The starting design is a 74-residue minibinder that lays its second helix across strands, loops and a helical stretch of the ribosomal silencing factor RsfS. All structures and outcomes here are computed rather than measured, with the effect of each replacement inferred from how favorable the predicted interface looks.

Target sequence: MTTDQLLQIVLLALDDGKGKDIKVIDVRKKTGIADFMVIASGTSERHVRSLADHVIEEAKNNEVQPLGVEGQGGGEWVLVDLGDVIVHVMKPQTREFYQLEKFWQADYSPLYAVAGAAR

Starting binder sequence: SEKEKEKEKKMKKFEEIREKINEKLEEILEEIRIIGKENGIPKEEYEALVMALRIAVGFAIMLARRELIKFLNQ

In silico complex, binder last:
Amino acid sequence: MTTDQLLQIVLLALDDGKGKDIKVIDVRKKTGIADFMVIASGTSERHVRSLADHVIEEAKNNEVQPLGVEGQGGGEWVLVDLGDVIVHVMKPQTREFYQLEKFWQADYSPLYAVAGAAR
Amino acid sequence: SEKEKEKEKKMKKFEEIREKINEKLEEILEEIRIIGKENGIPKEEYEALVMALRIAVGFAIMLARRELIKFLNQ
């Protein structure tokens, strides 16, 4: 399975689960931990847990066993480690406060923000 | 194989340690809430600290697990 195929599985699982504000961050040049970070929002603690569970289930259905899951007992933030792809599911308030995408996009190119408008 | 059994045992021990870490973390987080309430700290402020610690510990556990897996597979 390629990283792009794994990423597609994750995005479809999040979209199918009605995940909000799904963002993909290419971190291959920022860290050796993973290729992509995926961040999505759930509208409630239950929704956050449900989204994370759906990602885990779809990964397993495609022969990808998660390396680990953190935060599963709570509902403010859940991390699913799939190796090349790391998934964060969190409530919008938690996501805005901690700004995890800003952390991973320290070298964020303005082109991603402008390219959607200029292309 | 005996190598696969040994890896499984070490991973199981890691998960036991992780469970103990998370138990202690939750005790600390509850103490932070109690102290915050007793000192009139706004809820949003002490809850932000609680979540920062959860995220930080979660990241640390993720990294430690990855390092253990890498070590066991070399």

At one end of that helix, binder A48, M51, A52 and I55 cover an aromatic patch made of target W77, F97 and Y98. Further along, binder F59 meets target L79, H88 and W104, and binder M62 rests on target L79, D81 and I86. Binder I61, L63 and I69 lean on target E70, I33 and L67, respectively. Binder R18, from the first helix, joins R65 in pairing with target E70, while binder R66 pairs with target D81. This design is the initial running best.

The first mutant changes R to K at position 18, A to G at position 56 and R to H at position 66, which makes predicted binding much weaker. Both arginines combine a salt bridge with hydrogen bonding to the target backbone, whereas binder A56 has no lasting contact. The mutant cannot be placed reliably on the target, so its contacts are unknown. Histidine is short and mostly uncharged, and glycine destabilizes helices, but no single cause can be picked out.

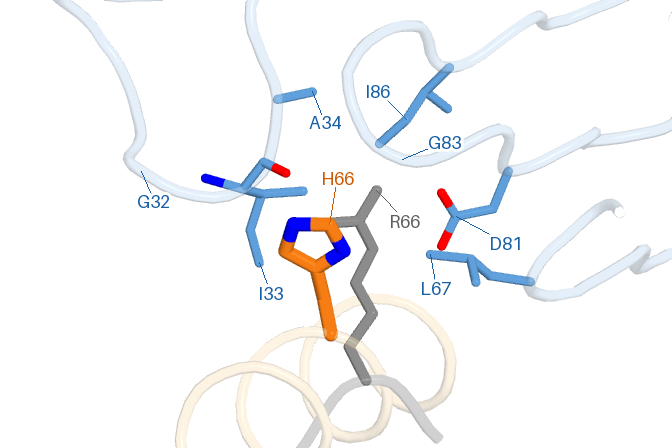
R to H at position 66 is shown near target I33, D81 and G83, with the old side chain gray, the new one orange and target residues blue. In every panel, a dashed line is a polar contact in that particular model; the text goes by what most predictions agree on, which may be fewer bonds.

Changing A to K at position 48, M to I at position 51 and R to K at position 66 is a probable improvement. Binder K48 retains alanine's contacts with target F97 and Y98, while I51 stays against target E76 and Y98 but leaves W77. Binder K66 preserves the salt bridge to target D81 and the hydrogen bonds to the backbone of I33 and G83, and it also reaches target I86. Nearby, binder R65 gains a hydrogen bond to the backbone of target L67. Lysine seems to suit this acidic site with its nonpolar rim, though the credit cannot be divided. All three replacements enter the running best.

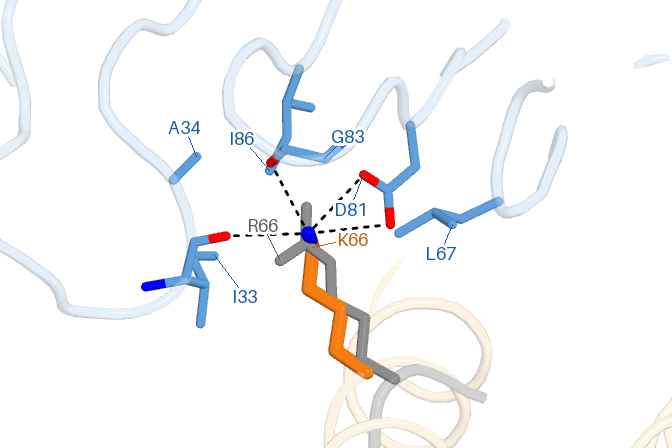
R to K at position 66 is shown with target I33, D81, G83 and I86.

Together, L to V at position 29, A to S at position 52 and A to Q at position 56 are expected to strengthen the complex. Position 29 stays off the interface. Binder S52 gives up alanine's packing and backbone hydrogen bond with target Y98, and both S52 and Q56 only graze target Y98 and A118. Binder K48 and I51 also lose their links to target Y98, and F59 leaves target L79, although I51 gains target T94. These contacts do not explain the improvement. The mutant becomes the running best.

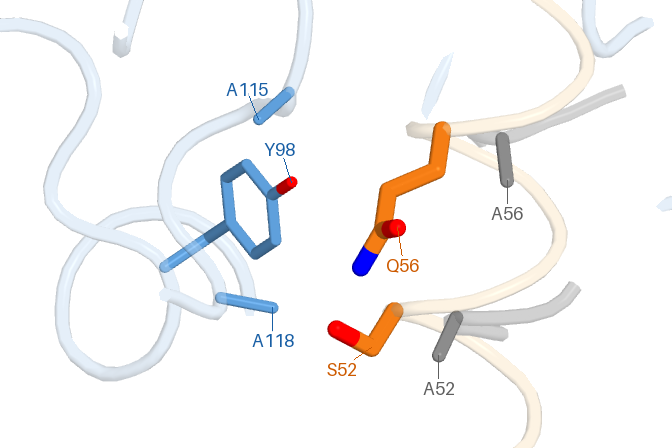
A to S at position 52 and A to Q at position 56 are shown beside target Y98, A115 and A118.

The combination of K to A at position 48, I to F at position 55 and K to R at position 66 likely disfavors complex formation, and strongly. Binder A48 still touches target F97, and R66 keeps the polar bonds while trading packing on target I86 for G83. Binder F55 adds target L100 to W77 and Y98, and binder I51 and S52 gain backbone hydrogen bonds to target Y98. Added contacts therefore need not mean a better fit. The ring may crowd the aromatic patch, or the two reversions may undo an earlier gain. The running best stands.

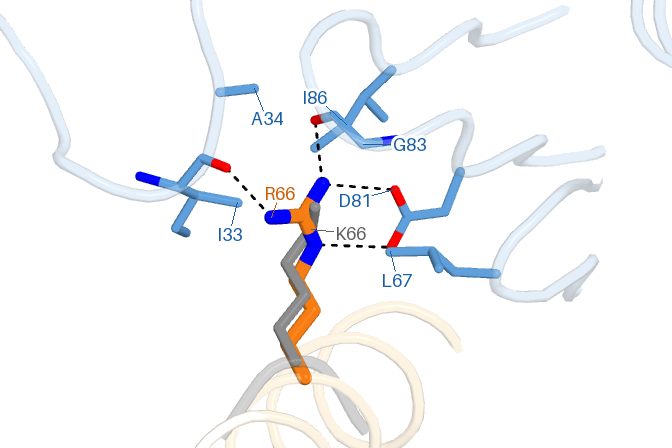
K to R at position 66 is shown among target I33, D81, G83 and I86.

On its own, E to A at position 67 makes predicted binding about the same. Neither side chain engages the target, which fits the indifference to losing a charge. The running best keeps E67.

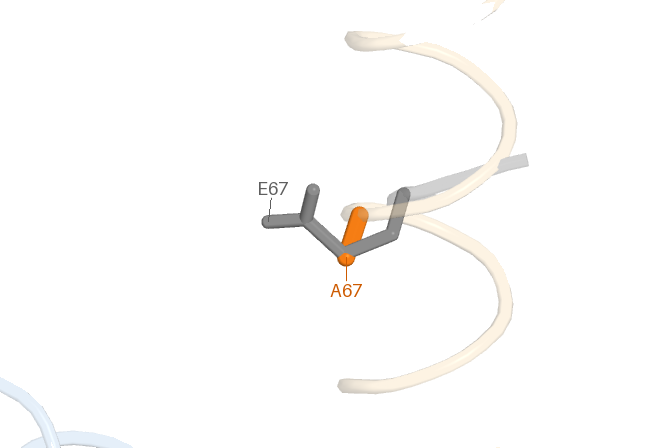
E to A at position 67 is shown with no target residue close enough to draw.

Changing S to Y at position 52, F to I at position 59 and M to W at position 62 is a probable impairment. Binder Y52 settles against target Y98, and position 59 moves from target W104 to W77. Binder W62 keeps methionine's partners, adds target I33, M37 and W104, and hydrogen-bonds to target D81. Meanwhile binder K48, I51 and K66 lose their packing against target F97, T94 and I86, respectively. The larger rings may gain local contact at the expense of the helix's overall seating. None of the replacements is kept.

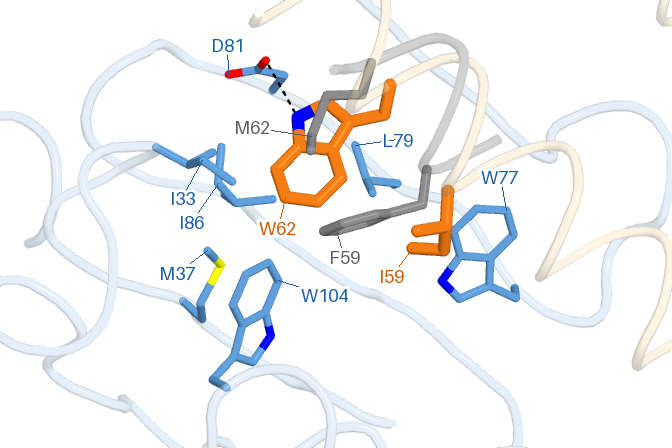
M to W at position 62 and F to I at position 59 are shown with target W77, L79, D81 and W104.

The single replacement R to T at position 54 is expected to weaken the complex greatly. Arginine lies against the target loop at G74, whereas threonine merely brushes target W77, and binder I51 loses target T94. A short polar side chain may offer too little surface here, and threonine also supports a helix poorly. The running best retains R54.

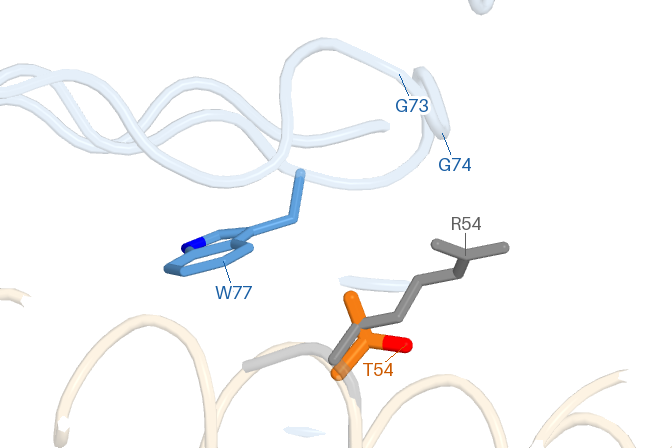
R to T at position 54 is shown near target G73, G74 and W77.

Changing N to L at position 39 likely leaves complex formation essentially unaffected. This site on the first helix makes no sustained target contact with either side chain, and N39 remains.

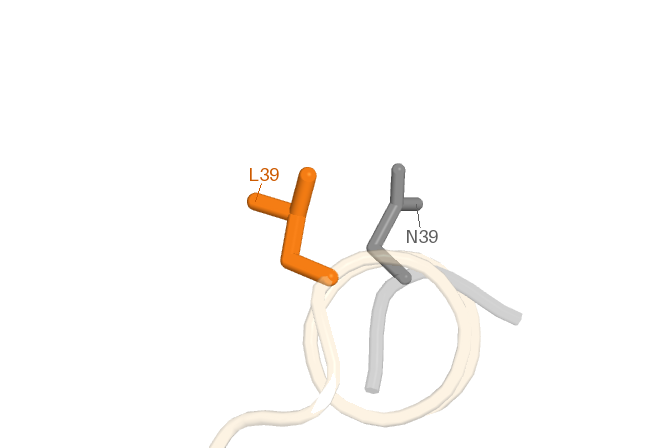
N to L at position 39 is shown without any nearby target residue.

A mutant with K to A at position 48, R to I at position 54 and F to I at position 59 shows little difference in predicted binding. Binder A48 loses target F97, position 54 trades target G74 for W77, and position 59 trades target W104 for F103, while binder M62 picks up target W104. Isoleucine at 54 may supply nonpolar packing that threonine cannot, or gains and losses among the replacements may cancel. The running best is unchanged.

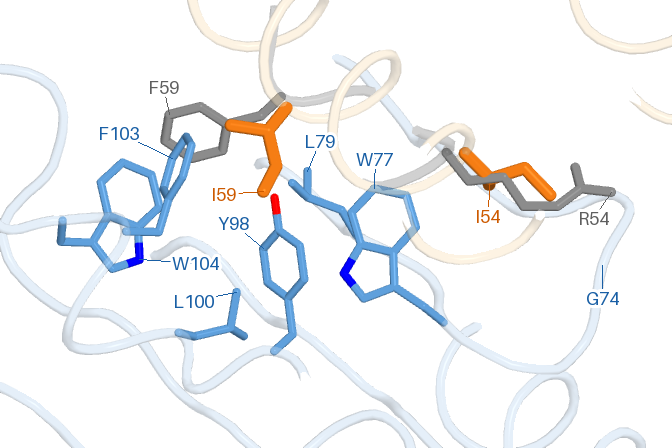
F to I at position 59 and R to I at position 54 are shown with target G74, W77, F103 and W104.

Combining K to L at position 48, Q to L at position 56 and L to P at position 63 is probably a severe impairment. In the running best, K48 touches target F97, Q56 skims target Y98 and A118, and L63 rests on target I33. No dependable arrangement emerges for the mutant. Proline is the natural suspect because it interrupts backbone hydrogen bonding in the main binding helix, although it is not tested alone. The mutant is discarded.

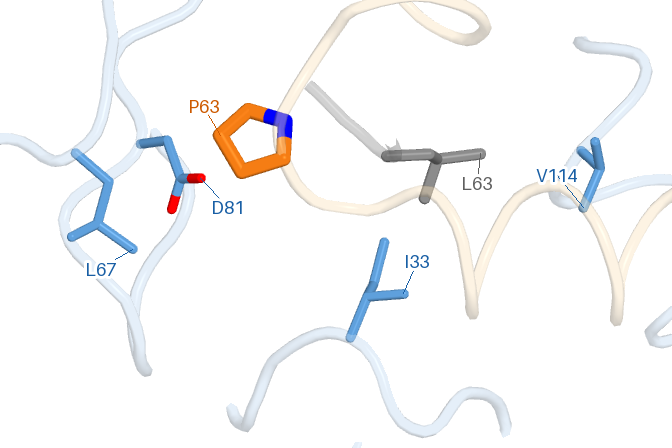
L to P at position 63 is laid onto the earlier design's pose, near target I33, L67 and D81.

The set of N to D at position 22, I to Y at position 55 and M to F at position 62 is expected to weaken the complex sharply. Binder N22 lightly touches target E70, so aspartate could bring charge repulsion. Binder I55 fits against target W77 and Y98, and M62 against target L79, D81 and I86, where rigid rings may be hard to accommodate. The mutant's placement is too uncertain to check either idea, and the running best stands.

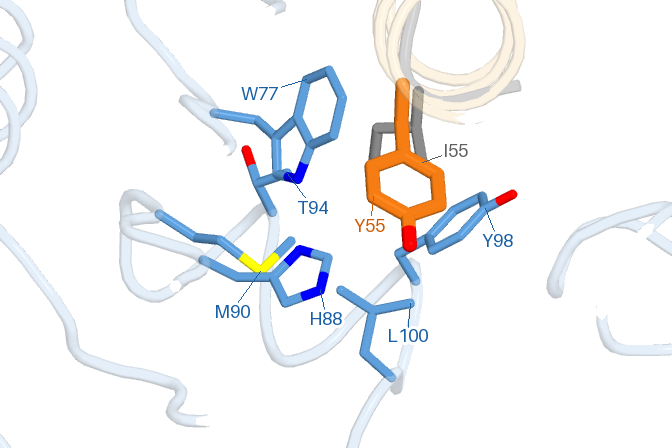
I to Y at position 55 is laid onto the earlier design's pose, beside target W77, Y98 and L100.

Made alone, F to I at position 59 likely favors complex formation. Phenylalanine contacts target W104, whereas isoleucine meets target L111. The compact aliphatic side chain may let the helix seat more comfortably. Its benefit is apparently masked by the accompanying changes in the earlier mutants that contain it. I59 joins the running best.

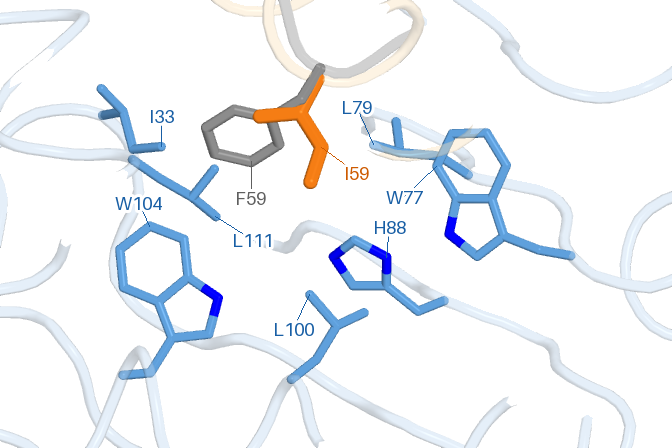
F to I at position 59 is shown among target L79, H88, W104 and L111.

Changing R to K at position 18, I to W at position 59 and E to L at position 67 makes predicted binding far weaker. Binder K18 reproduces arginine's bonds to target V69 and E70, and position 67 remains out of contact. Binder W59 leaves target L111 for I33, M37, L79, H88 and W104, while binder I51 loses contact with target F97. Excess bulk at 59 is a plausible cause, though the other replacements may contribute. None is carried forward.

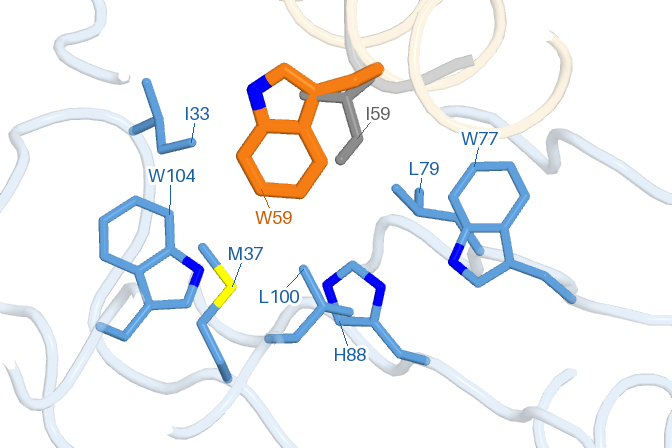
I to W at position 59 is shown with target I33, M37, L79, H88 and W104.

Taken together, Q to L at position 56, R to L at position 65 and I to L at position 69 are probably a major impairment. Binder L56 loses a glancing contact with target Y98, while L69 still meets target L67. Binder L65 forfeits both the salt bridge to target E70 and the hydrogen bond to the backbone of target L67. The binder shifts, and its I51 leaves target F97, suggesting that R65 helps hold the helix in register. The running best stays in place.

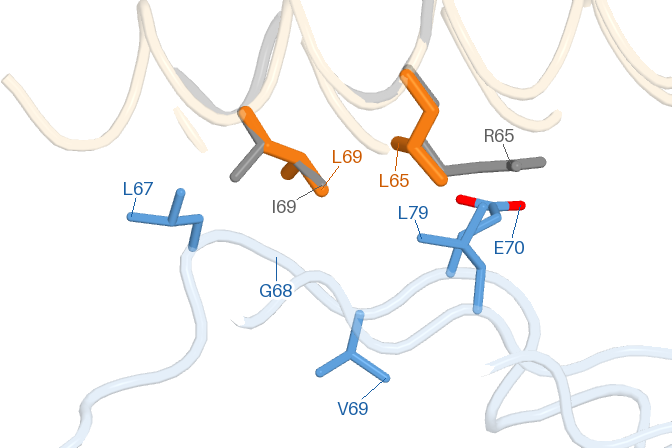
R to L at position 65 and I to L at position 69 are shown near target L67, G68 and E70, with the old binder laid onto the new pose.

A mutant carrying K to A at position 48, I to Y at position 59 and K to R at position 66 is expected to form a much weaker complex. Binder A48 keeps target F97, but I51 loses it. Binder Y59 exchanges target L111 for I33 and Y112, and R66 retains its polar bonds while swapping packing on target I86 for L67 and G83. The result fits a penalty for rings at 59, yet the same two reversions also accompany the loss seen with binder F55. The mutant is not adopted.

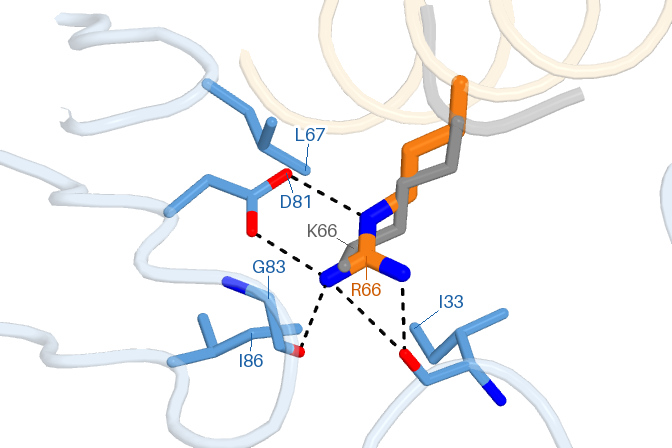
K to R at position 66 is shown beside target I33, L67, D81, G83 and I86.

Changing N to L at position 22, Q to A at position 56 and L to K at position 63 likely disfavors complex formation. Position 22 loses its faint contact with target E70, and position 56 brushes target L111 instead of Y98. Binder K63 still lies on target I33, but binder I51 loses target T94 and F97. A charge beside nonpolar I33 may be costly, though its effect is not isolated. These replacements are left out.

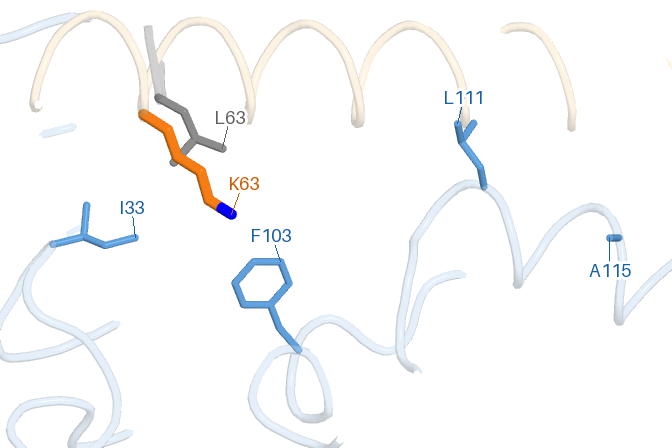
L to K at position 63 is shown near target I33, F103, L111 and A115.

The best design overall is the one produced by F to I at position 59 alone. It carries V29, K48, I51, S52, Q56, I59 and K66, has a confidently modelled interface, and is predicted to bind far better than the start.

Final binder sequence: SEKEKEKEKKMKKFEEIREKINEKLEEIVEEIRIIGKENGIPKEEYEKLVISLRIQVGIAIMLARKELIKFLNQ

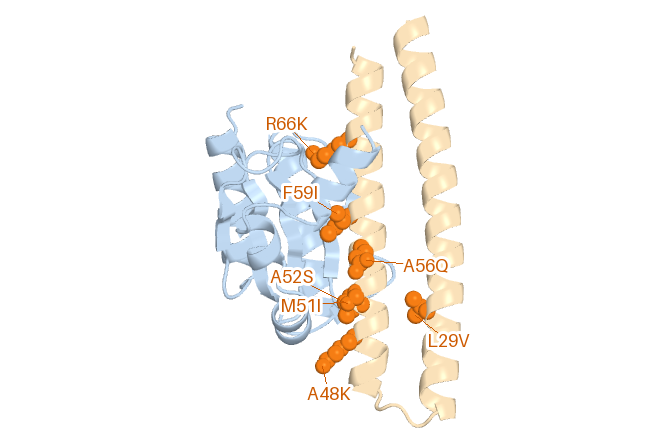
The whole final complex is shown with the target pale blue, the binder pale orange and the side chains that differ from the start as orange spheres.

Against RsfS, the predictions favor an unbroken helix with a largely aliphatic face bordered by positive charges. Binder R18 and R65 pair with target E70, and binder K66 with target D81, each also hydrogen-bonding to the target backbone. Binder K48, I51, S52 and I55 cover the aromatic patch, with R54 reaching the neighboring loop, while binder I59, I61, M62, L63 and I69 supply the remaining packing. The clearest preferences, from single replacements, are isoleucine over phenylalanine at 59 and arginine over threonine at 54, while positions 39 and 67 tolerate the changes tried alone. More tentatively, the combined mutants argue against aromatic rings at 55, 59 and 62, proline or lysine at 63, and loss of positive charge at 65 or 66.